# Fitting a minibinder to a Vibrio Hpt domain

The binder in this study covered a mostly helical surface of an Hpt domain-containing protein from Vibrio, where methionines and other nonpolar side chains lay among polar and charged ones.

Target sequence: MHSELVSEEVLQQMLKDMGPEILPMLIDNYLEESNTRLAAIYQAMDEGDYKTLEFESHTLGSTALALGNIPLGQLARKIEGLCLQNQAQATIELKQELLDIAQPSLTAIQQRLTQGFTSL

Starting minibinder, 87 residues: MSKERKLLLELADIIERLIEERKKRINEKDKKRIEKIIDIVRNSDDEEVIKLADVAAKLLNAYLEKGEDRSAEIFRKAVKFFRKALQ

Computed backbone of the complex, before any changes:
Amino acid sequence: MHSELVSEEVLQQMLKDMGPEILPMLIDNYLEESNTRLAAIYQAMDEGDYKTLEFESHTLGSTALALGNIPLGQLARKIEGLCLQNQAQATIELKQELLDIAQPSLTAIQQRLTQGFTSL
Amino acid sequence: MSKERKLLLELADIIERLIEERKKRINEKDKKRIEKIIDIVRNSDDEEVIKLADVAAKLLNAYLEKGEDRSAEIFRKAVKFFRKALQ
């Protein structure tokens, strides 16, 4: 289950692209910012702040997909997509799914980070 | 800061400009400058400088190959952290 939350293939390609010096810093920054961004997303859903929701979901989606948190990133893209289609009110129907997947996704990549990146 | 590290900061500036302008090709002026920077840094006595030059080259190639708009944030962050590693 955790292996499906973080794509090792994406991380290995990112390691190849960025090297073992940069990738851990990217993941640390992503973990820190994503906790804040998720809080902003939940608040934006609750308050109907759909401009903020679109922006934060876009950024979460792009960074999560780039670092291999594929299910989380795909859900964020779905939320952003609803905002772009003038259907942002429907994103509240996805809030529970986001709550269920977000922290396990971040925990999984954090655990992967602690294992280290030594190849290449 | 050493001369080689200042050259690598200039390389970071070139990469960042490509990302900000969403360009997928390096113009001839920048290409020649990048090649000159790499040639100089390759001969450095500082092993960390040589390693960082390799990081910059990989980052540039990854951007040119895979720099989609939705992933631009990751490349901007990578350049930021590359600059920090030079300090």

All structures were computed, and every effect was judged by comparing predicted interfaces rather than by measurement. Each step mutated the best design so far, called the parent, and was compared with it.

## Step 1: L59P and A62L

In the binder's third helix, Leu59 rested against target Met18, and Ala62 against target Asp17. The double mutation was strongly disfavored by the calculation, and the parent was kept. No reliable binding arrangement emerged. Proline could have disrupted the helix and leucine could have crowded Asp17, but the two effects were not separated here.

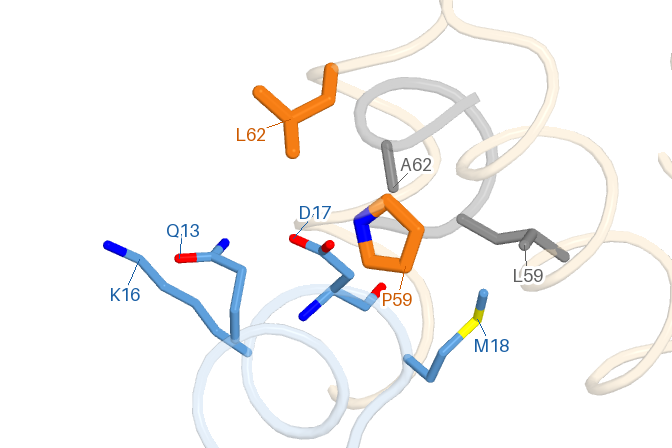
L59P and A62L overlaid on the parent's pose near target Asp17 and Met18, with old side chains in gray, new ones in orange and target residues in blue. These views use one predicted model apiece and draw its polar contacts as dashes; a bond that most other predictions lack is treated as absent in the text.

## Step 2: I74Q

Ile74, in the binder's fourth helix, nestled among target Met14, Thr63, Ala66 and Leu67. The glutamine variant was expected to be a much weaker binder and was dropped. Its placement was uncertain, but a flexible, polar amide was probably a poor substitute for a compact, branched hydrocarbon in this largely nonpolar patch.

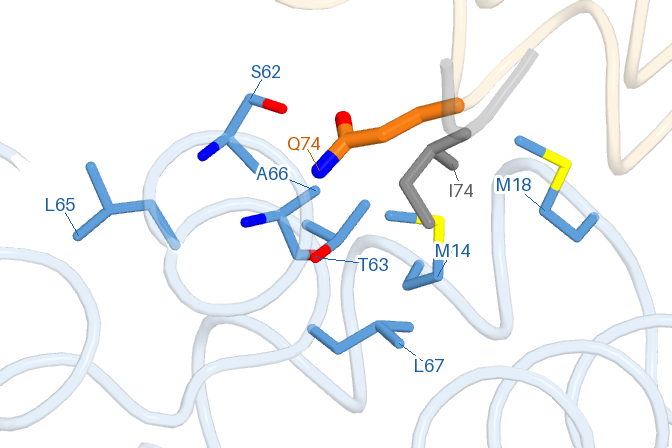
I74Q overlaid on the parent's pose, with target Met14, Thr63, Ala66 and Leu67.

## Step 3: R70K and F81K

Binder Arg70, in the loop before the fourth helix, formed a salt bridge with target Glu80 and a backbone hydrogen bond to target Ser62, while lying against the like-charged target Arg77. Binder Phe81, in the fourth helix, covered target Met25, Leu26 and Asn29.

Together, the mutations were predicted to diminish binding sharply and were discarded. The model found no convincing complex. Lysine preserved the charge at position 70, so replacing the aromatic ring with a charged chain seemed the likelier cause, although neither mutation was tested alone.

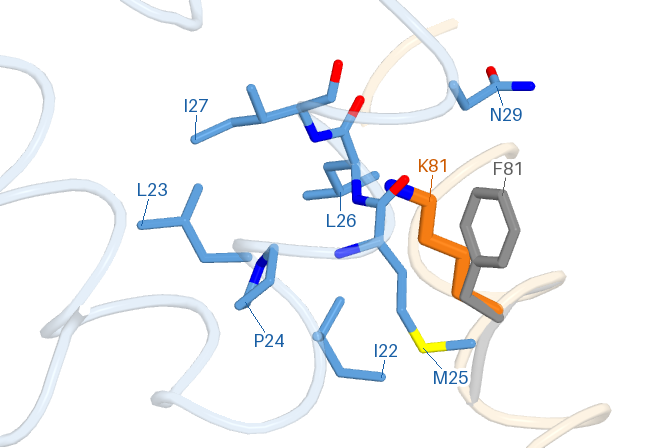
F81K overlaid on the parent's pose, near target Met25, Leu26 and Asn29.

## Step 4: R70V and A78K

This step replaced binder Arg70, the partner of target Glu80, and Ala78, which faced target Met18 and Leu26 from the fourth helix. The combination was computed to be highly unfavorable, so the parent stood. New contacts could not be assigned reliably. Valine could not form the salt bridge, and lysine may have been too long for alanine's space; either could have contributed.

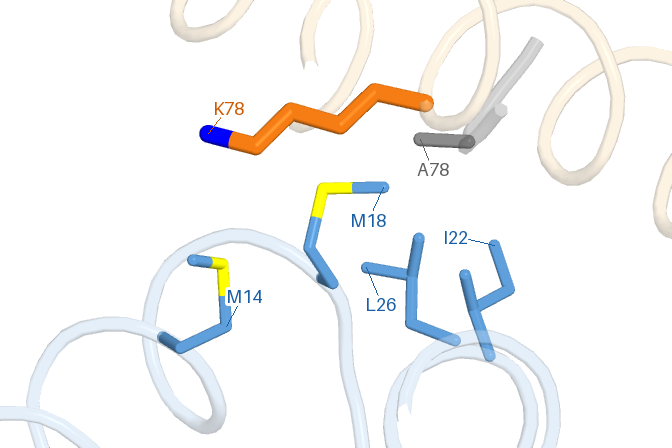
A78K beside target Met14, Met18, Ile22 and Leu26.

## Step 5: F81H

Binder Phe81, lying across target Met25, Leu26 and Asn29, became histidine. The mutation was predicted to be harmful and was not retained. The docking was uncertain, but histidine's smaller, more polar ring presumably covered methionine and leucine less well. As with lysine in step 3, the position had lost hydrophobic surface.

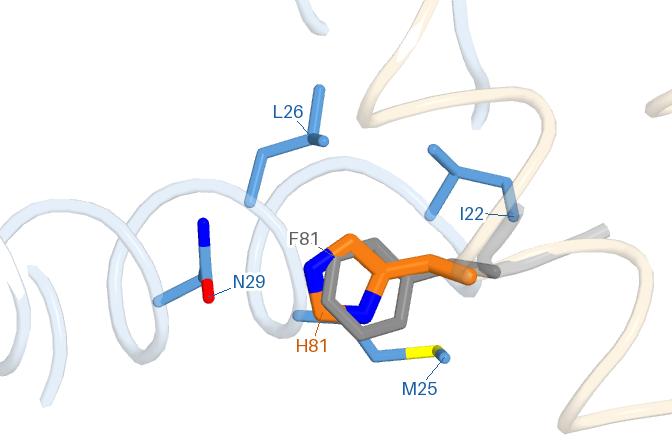
F81H with target Ile22, Met25, Leu26 and Asn29.

## Step 6: V55L

Val55, in the binder's third helix, only grazed target Glu21 and Ile22. The calculation disfavored leucine, and valine stayed. With no dependable model of the complex, the contacts offered no explanation for the loss.

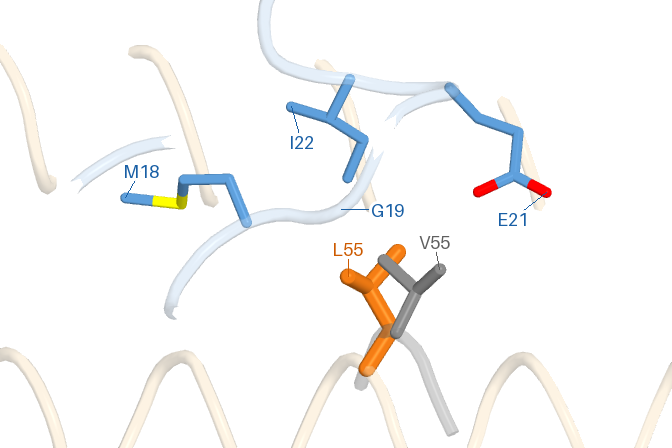
V55L near target Met18, Gly19, Glu21 and Ile22.

## Step 7: A62L

Binder Ala62, which sat against target Asp17, was now mutated by itself. A large drop in binding was predicted, and the variant was set aside. It had no well-defined position on the target, possibly because the larger side chain kept the third helix from approaching closely. This mutation alone was therefore enough to produce a loss like that of step 1.

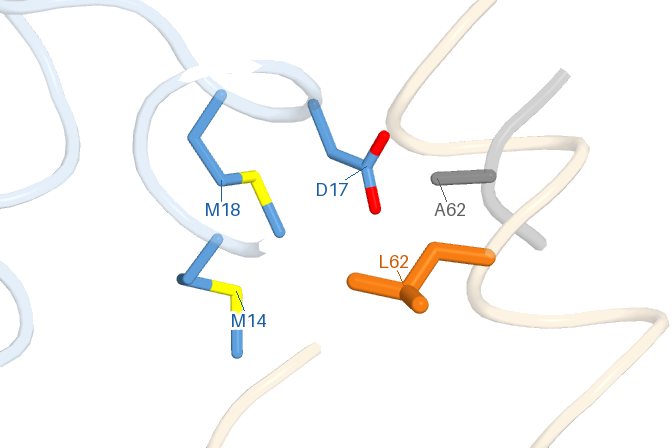
A62L alongside target Met14, Asp17 and Met18.

## Step 8: K66Q and F82S

In the binder's third helix, Lys66 touched target Gln13 and formed a salt bridge with target Asp17. In the fourth, Phe82 made only glancing contact with target Ile22. The double mutant was expected to bind far more weakly and was not kept.

No trustworthy complex was obtained. Glutamine removed the charge that paired with Asp17, while serine removed a large ring that may have supported the binder's own fold. Their shares of the effect were unknown.

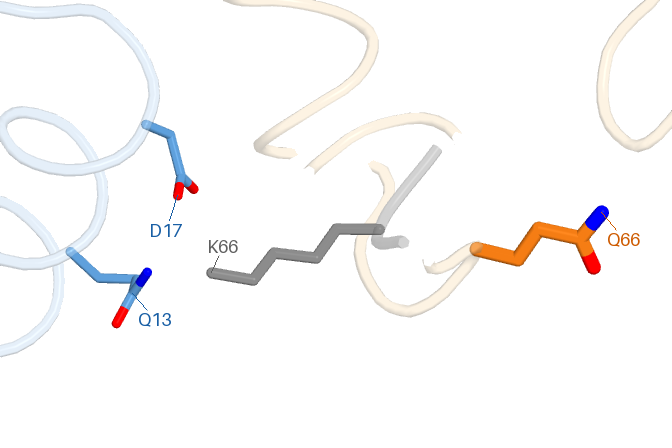
K66Q overlaid on the parent's pose, with target Gln13 and Asp17.

## Step 9: L59K

Binder Leu59, a neighbor of target Met18, was exchanged for lysine. This was computed to be very unfavorable, leaving the parent unchanged. The variant could not be placed with confidence. Lysine suits helices well, so the likelier problem was a charge where nonpolar packing was needed, either against the target or within the binder.

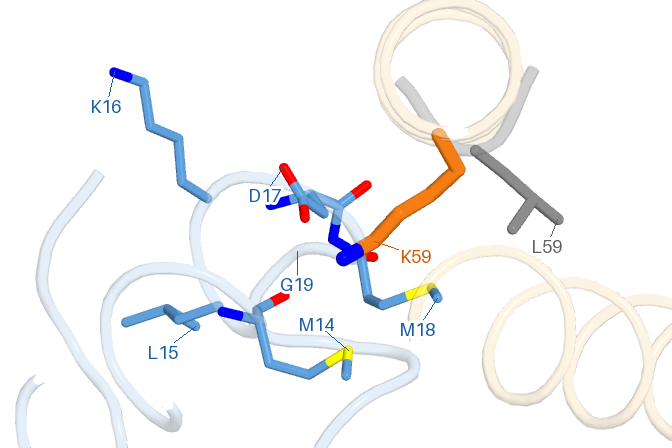
L59K overlaid on the parent's pose, near target Asp17, Met18 and Gly19.

## Step 10: A62I

Isoleucine replaced binder Ala62 opposite target Asp17. The mutation was predicted to be very harmful and was rejected. Again the binding arrangement was unresolved. Similar results for leucine and isoleucine suggested that the trouble was bulk, whatever its branching.

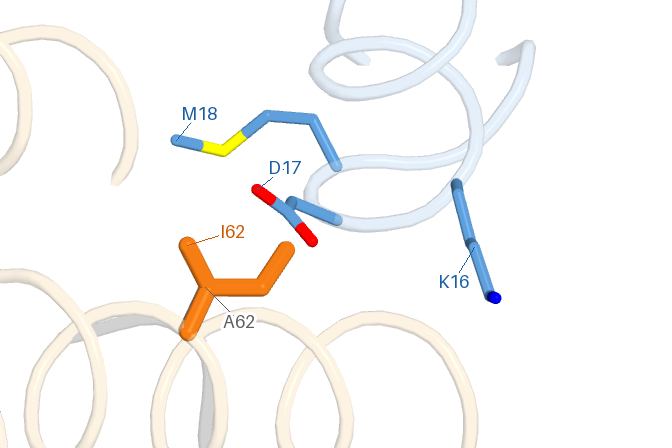
A62I overlaid on the parent's pose, beside target Lys16, Asp17 and Met18.

## Step 11: A78Y

Binder Ala78, whose methyl group met target Met18 and Leu26, became tyrosine. The calculation strongly disfavored the change, and alanine remained. No credible docking was found. Aromatic rings often pack well against methionine, but there was probably no room for one here.

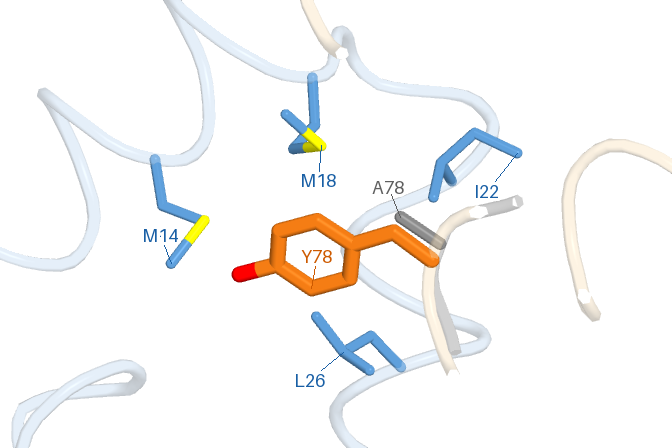
A78Y among target Met14, Met18, Ile22 and Leu26.

## Step 12: A78Q and F81H

Two residues on successive turns of the binder's fourth helix were mutated: Ala78, against target Met18 and Leu26, and Phe81, against target Met25, Leu26 and Asn29. The pair was predicted to diminish binding greatly and was abandoned. Its contacts were uncertain. Because the loss exceeded that for F81H alone, glutamine probably added to it, consistent with limited space at position 78.

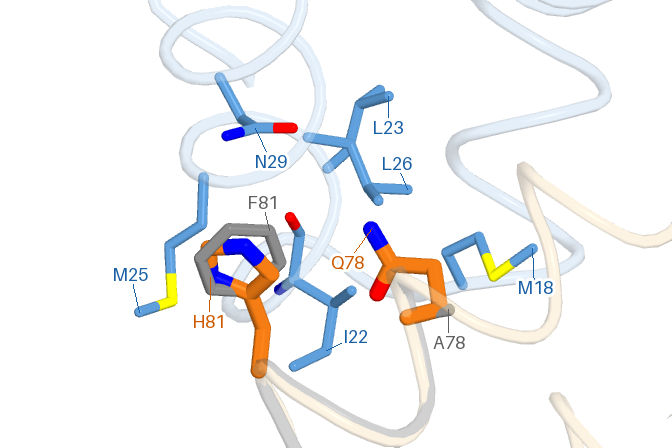
A78Q and F81H overlaid on the parent's pose, with target Met18, Met25, Leu26 and Asn29.

## Step 13: A62E and I74L

Binder Ala62 adjoined target Asp17, and binder Ile74 sat among target Met14, Thr63, Ala66 and Leu67. The variant was expected to be a far weaker binder, so the parent was retained. The model settled on no firm arrangement. Glutamate would have brought bulk and a like charge next to Asp17, while leucine altered the shape at position 74. Neither could be singled out.

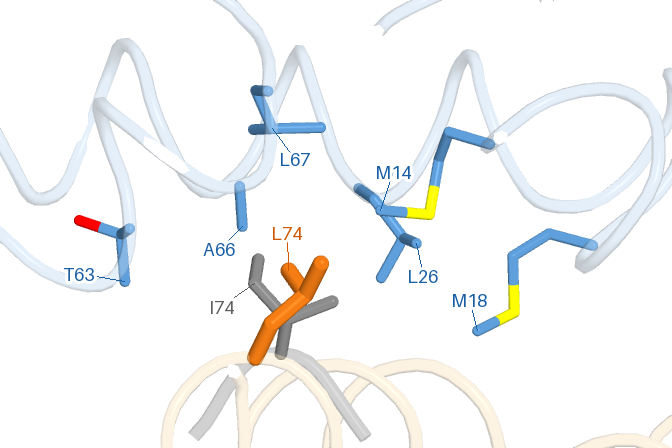
I74L surrounded by target Met14, Thr63, Ala66 and Leu67.

## Step 14: S71P

Ser71, in the binder loop before the fourth helix, brushed target Ser62. Proline was predicted to boost binding greatly, and this variant became the parent.

Pro71 packed against target Ser62 and Ala66, and the interface shifted around it. Binder Arg70 gave up its backbone hydrogen bond to Ser62 and moved away from target Arg77 to lie against target Met14 and Asp17. Binder Val55 settled onto target Glu21, while binder Leu59 lost contact with target Met18. Proline probably stiffened the loop and supplied a compact nonpolar surface; relief of the repulsion between the arginines may also have helped.

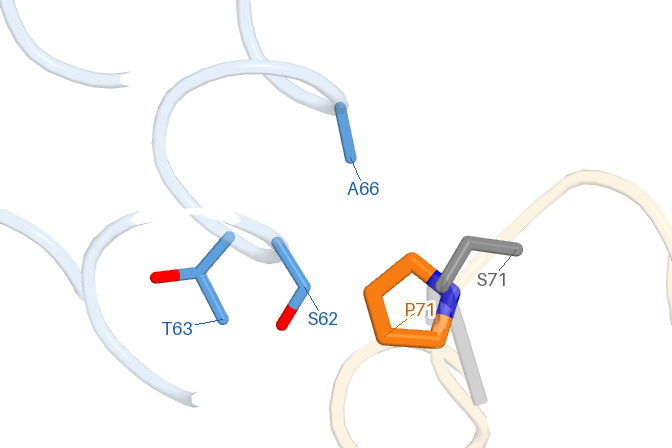
S71P next to target Ser62, Thr63 and Ala66.

## Step 15: R70Y

In the new parent, binder Arg70 lay along target Met14 and Asp17, forming a salt bridge with the latter. Tyrosine was favored by the calculation and was carried forward with Pro71.

Tyr70 kept both contacts, reached target Met18 as well, and hydrogen-bonded to Asp17. Its ring likely suited the two methionines better than arginine had, while the hydrogen bond partly replaced the salt bridge.

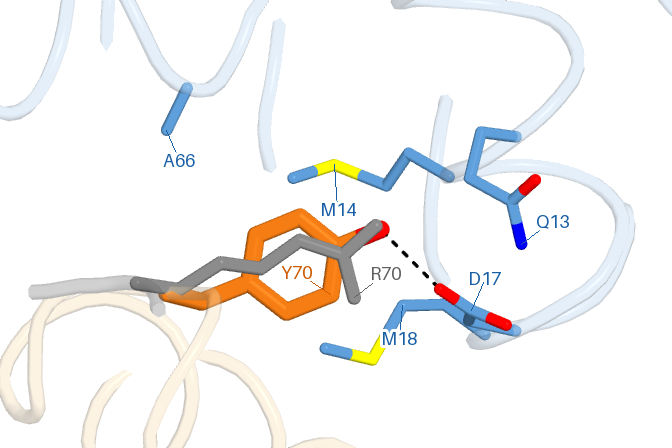
R70Y with target Met14, Asp17 and Met18.

## Step 16: K84E and A85L

Lys84 and Ala85, near the end of the binder's fourth helix, had no consistent contact with the target. The two mutations were predicted to be helpful together, and both entered the parent.

Leu85 packed against target Met25, which Glu84 only skimmed. Binder Lys58 also gained contacts with target Asp17 and Gly19. Extra nonpolar coverage of Met25 was a plausible reason for the gain, but leucine's contribution was not isolated from that of the charge reversal.

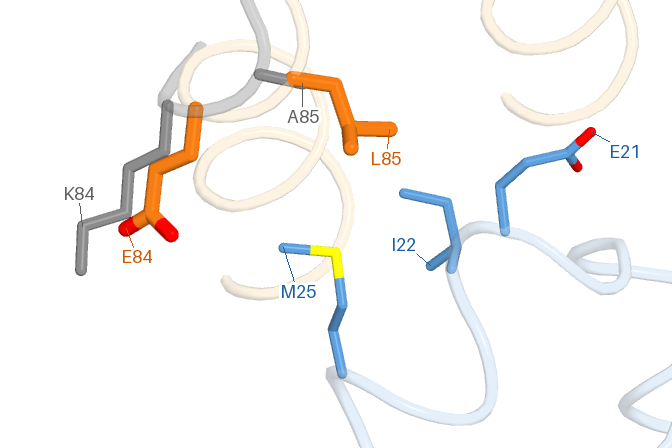
K84E and A85L near target Glu21, Ile22 and Met25.

## Step 17: A78I

In this parent, binder Ala78 lightly touched target Met18, Ile22 and Leu26. Isoleucine was computed to be strongly unfavorable and was not adopted.

Ile78 did pack against all three residues, and binder Ala62 and Ile74 gained contacts with target Met18 and Leu26, respectively. However, binder Lys58 lost its contacts with target Asp17, Met18 and Gly19. Even a nonpolar side chain apparently acted as a wedge here, improving local packing at the expense of the fit elsewhere.

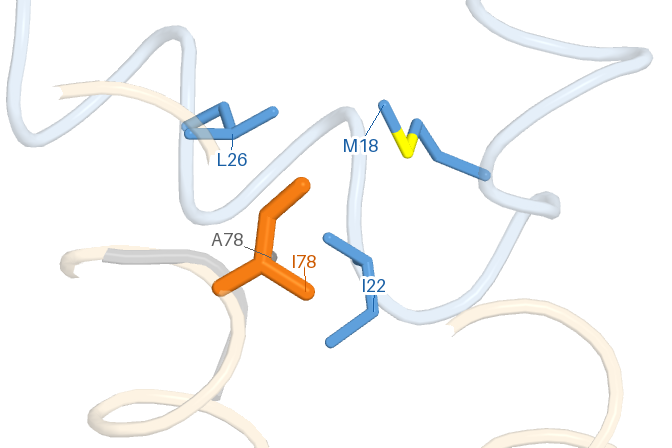
A78I facing target Met18, Ile22 and Leu26.

## The resulting design

The best design was that of step 16, carrying R70Y, S71P, K84E and A85L. It was expected to be a much stronger binder than the starting design, and its interface was predicted with confidence.

Final sequence: MSKERKLLLELADIIERLIEERKKRINEKDKKRIEKIIDIVRNSDDEEVIKLADVAAKLLNAYLEKGEDYPAEIFRKAVKFFRELLQ

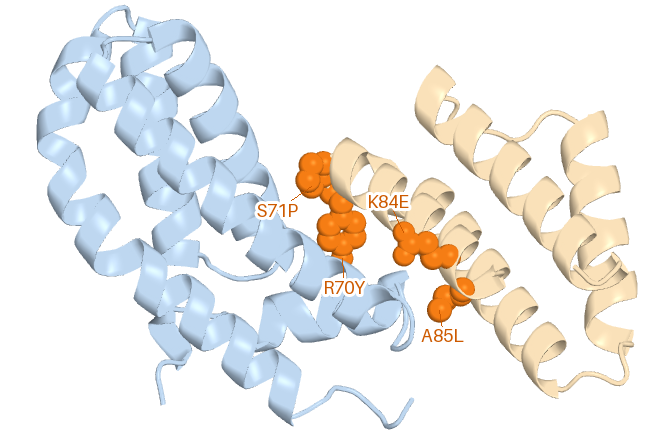
The whole final complex, with the target in pale blue, the binder in pale orange and side chains that differ from the start as orange spheres.

## What the target wants from a binder

The predictions favored nonpolar coverage of the target's methionines. Binder Tyr70 covered Met14 and Met18, binder Phe75 also met Met18, and binder Phe81 spanned Met25, Leu26 and Asn29. Leucine at binder position 85, introduced with Glu84, extended the coverage of Met25. In the loop, proline at position 71, against target Ser62 and Ala66, gave the largest predicted gain.

Polar partners complemented this packing. Target Asp17 paired with binder Lys66 and hydrogen-bonded to Tyr70, while binder Lys77 engaged target Glu33 and Asn29. Binder Lys51, Val55 and Lys58 lined the target stretch from Asp17 to Ile22.

The calculations favored keeping alanine at binder positions 62 and 78, where every variant with a larger residue fared much worse. They also argued against leucine at position 55, and against polar or charged replacements for Leu59, Ile74 and Phe81, although the first two were not prominent contacts in the final model. Added bulk was favored only where there appeared to be room, in the loop and at the edge of the interface.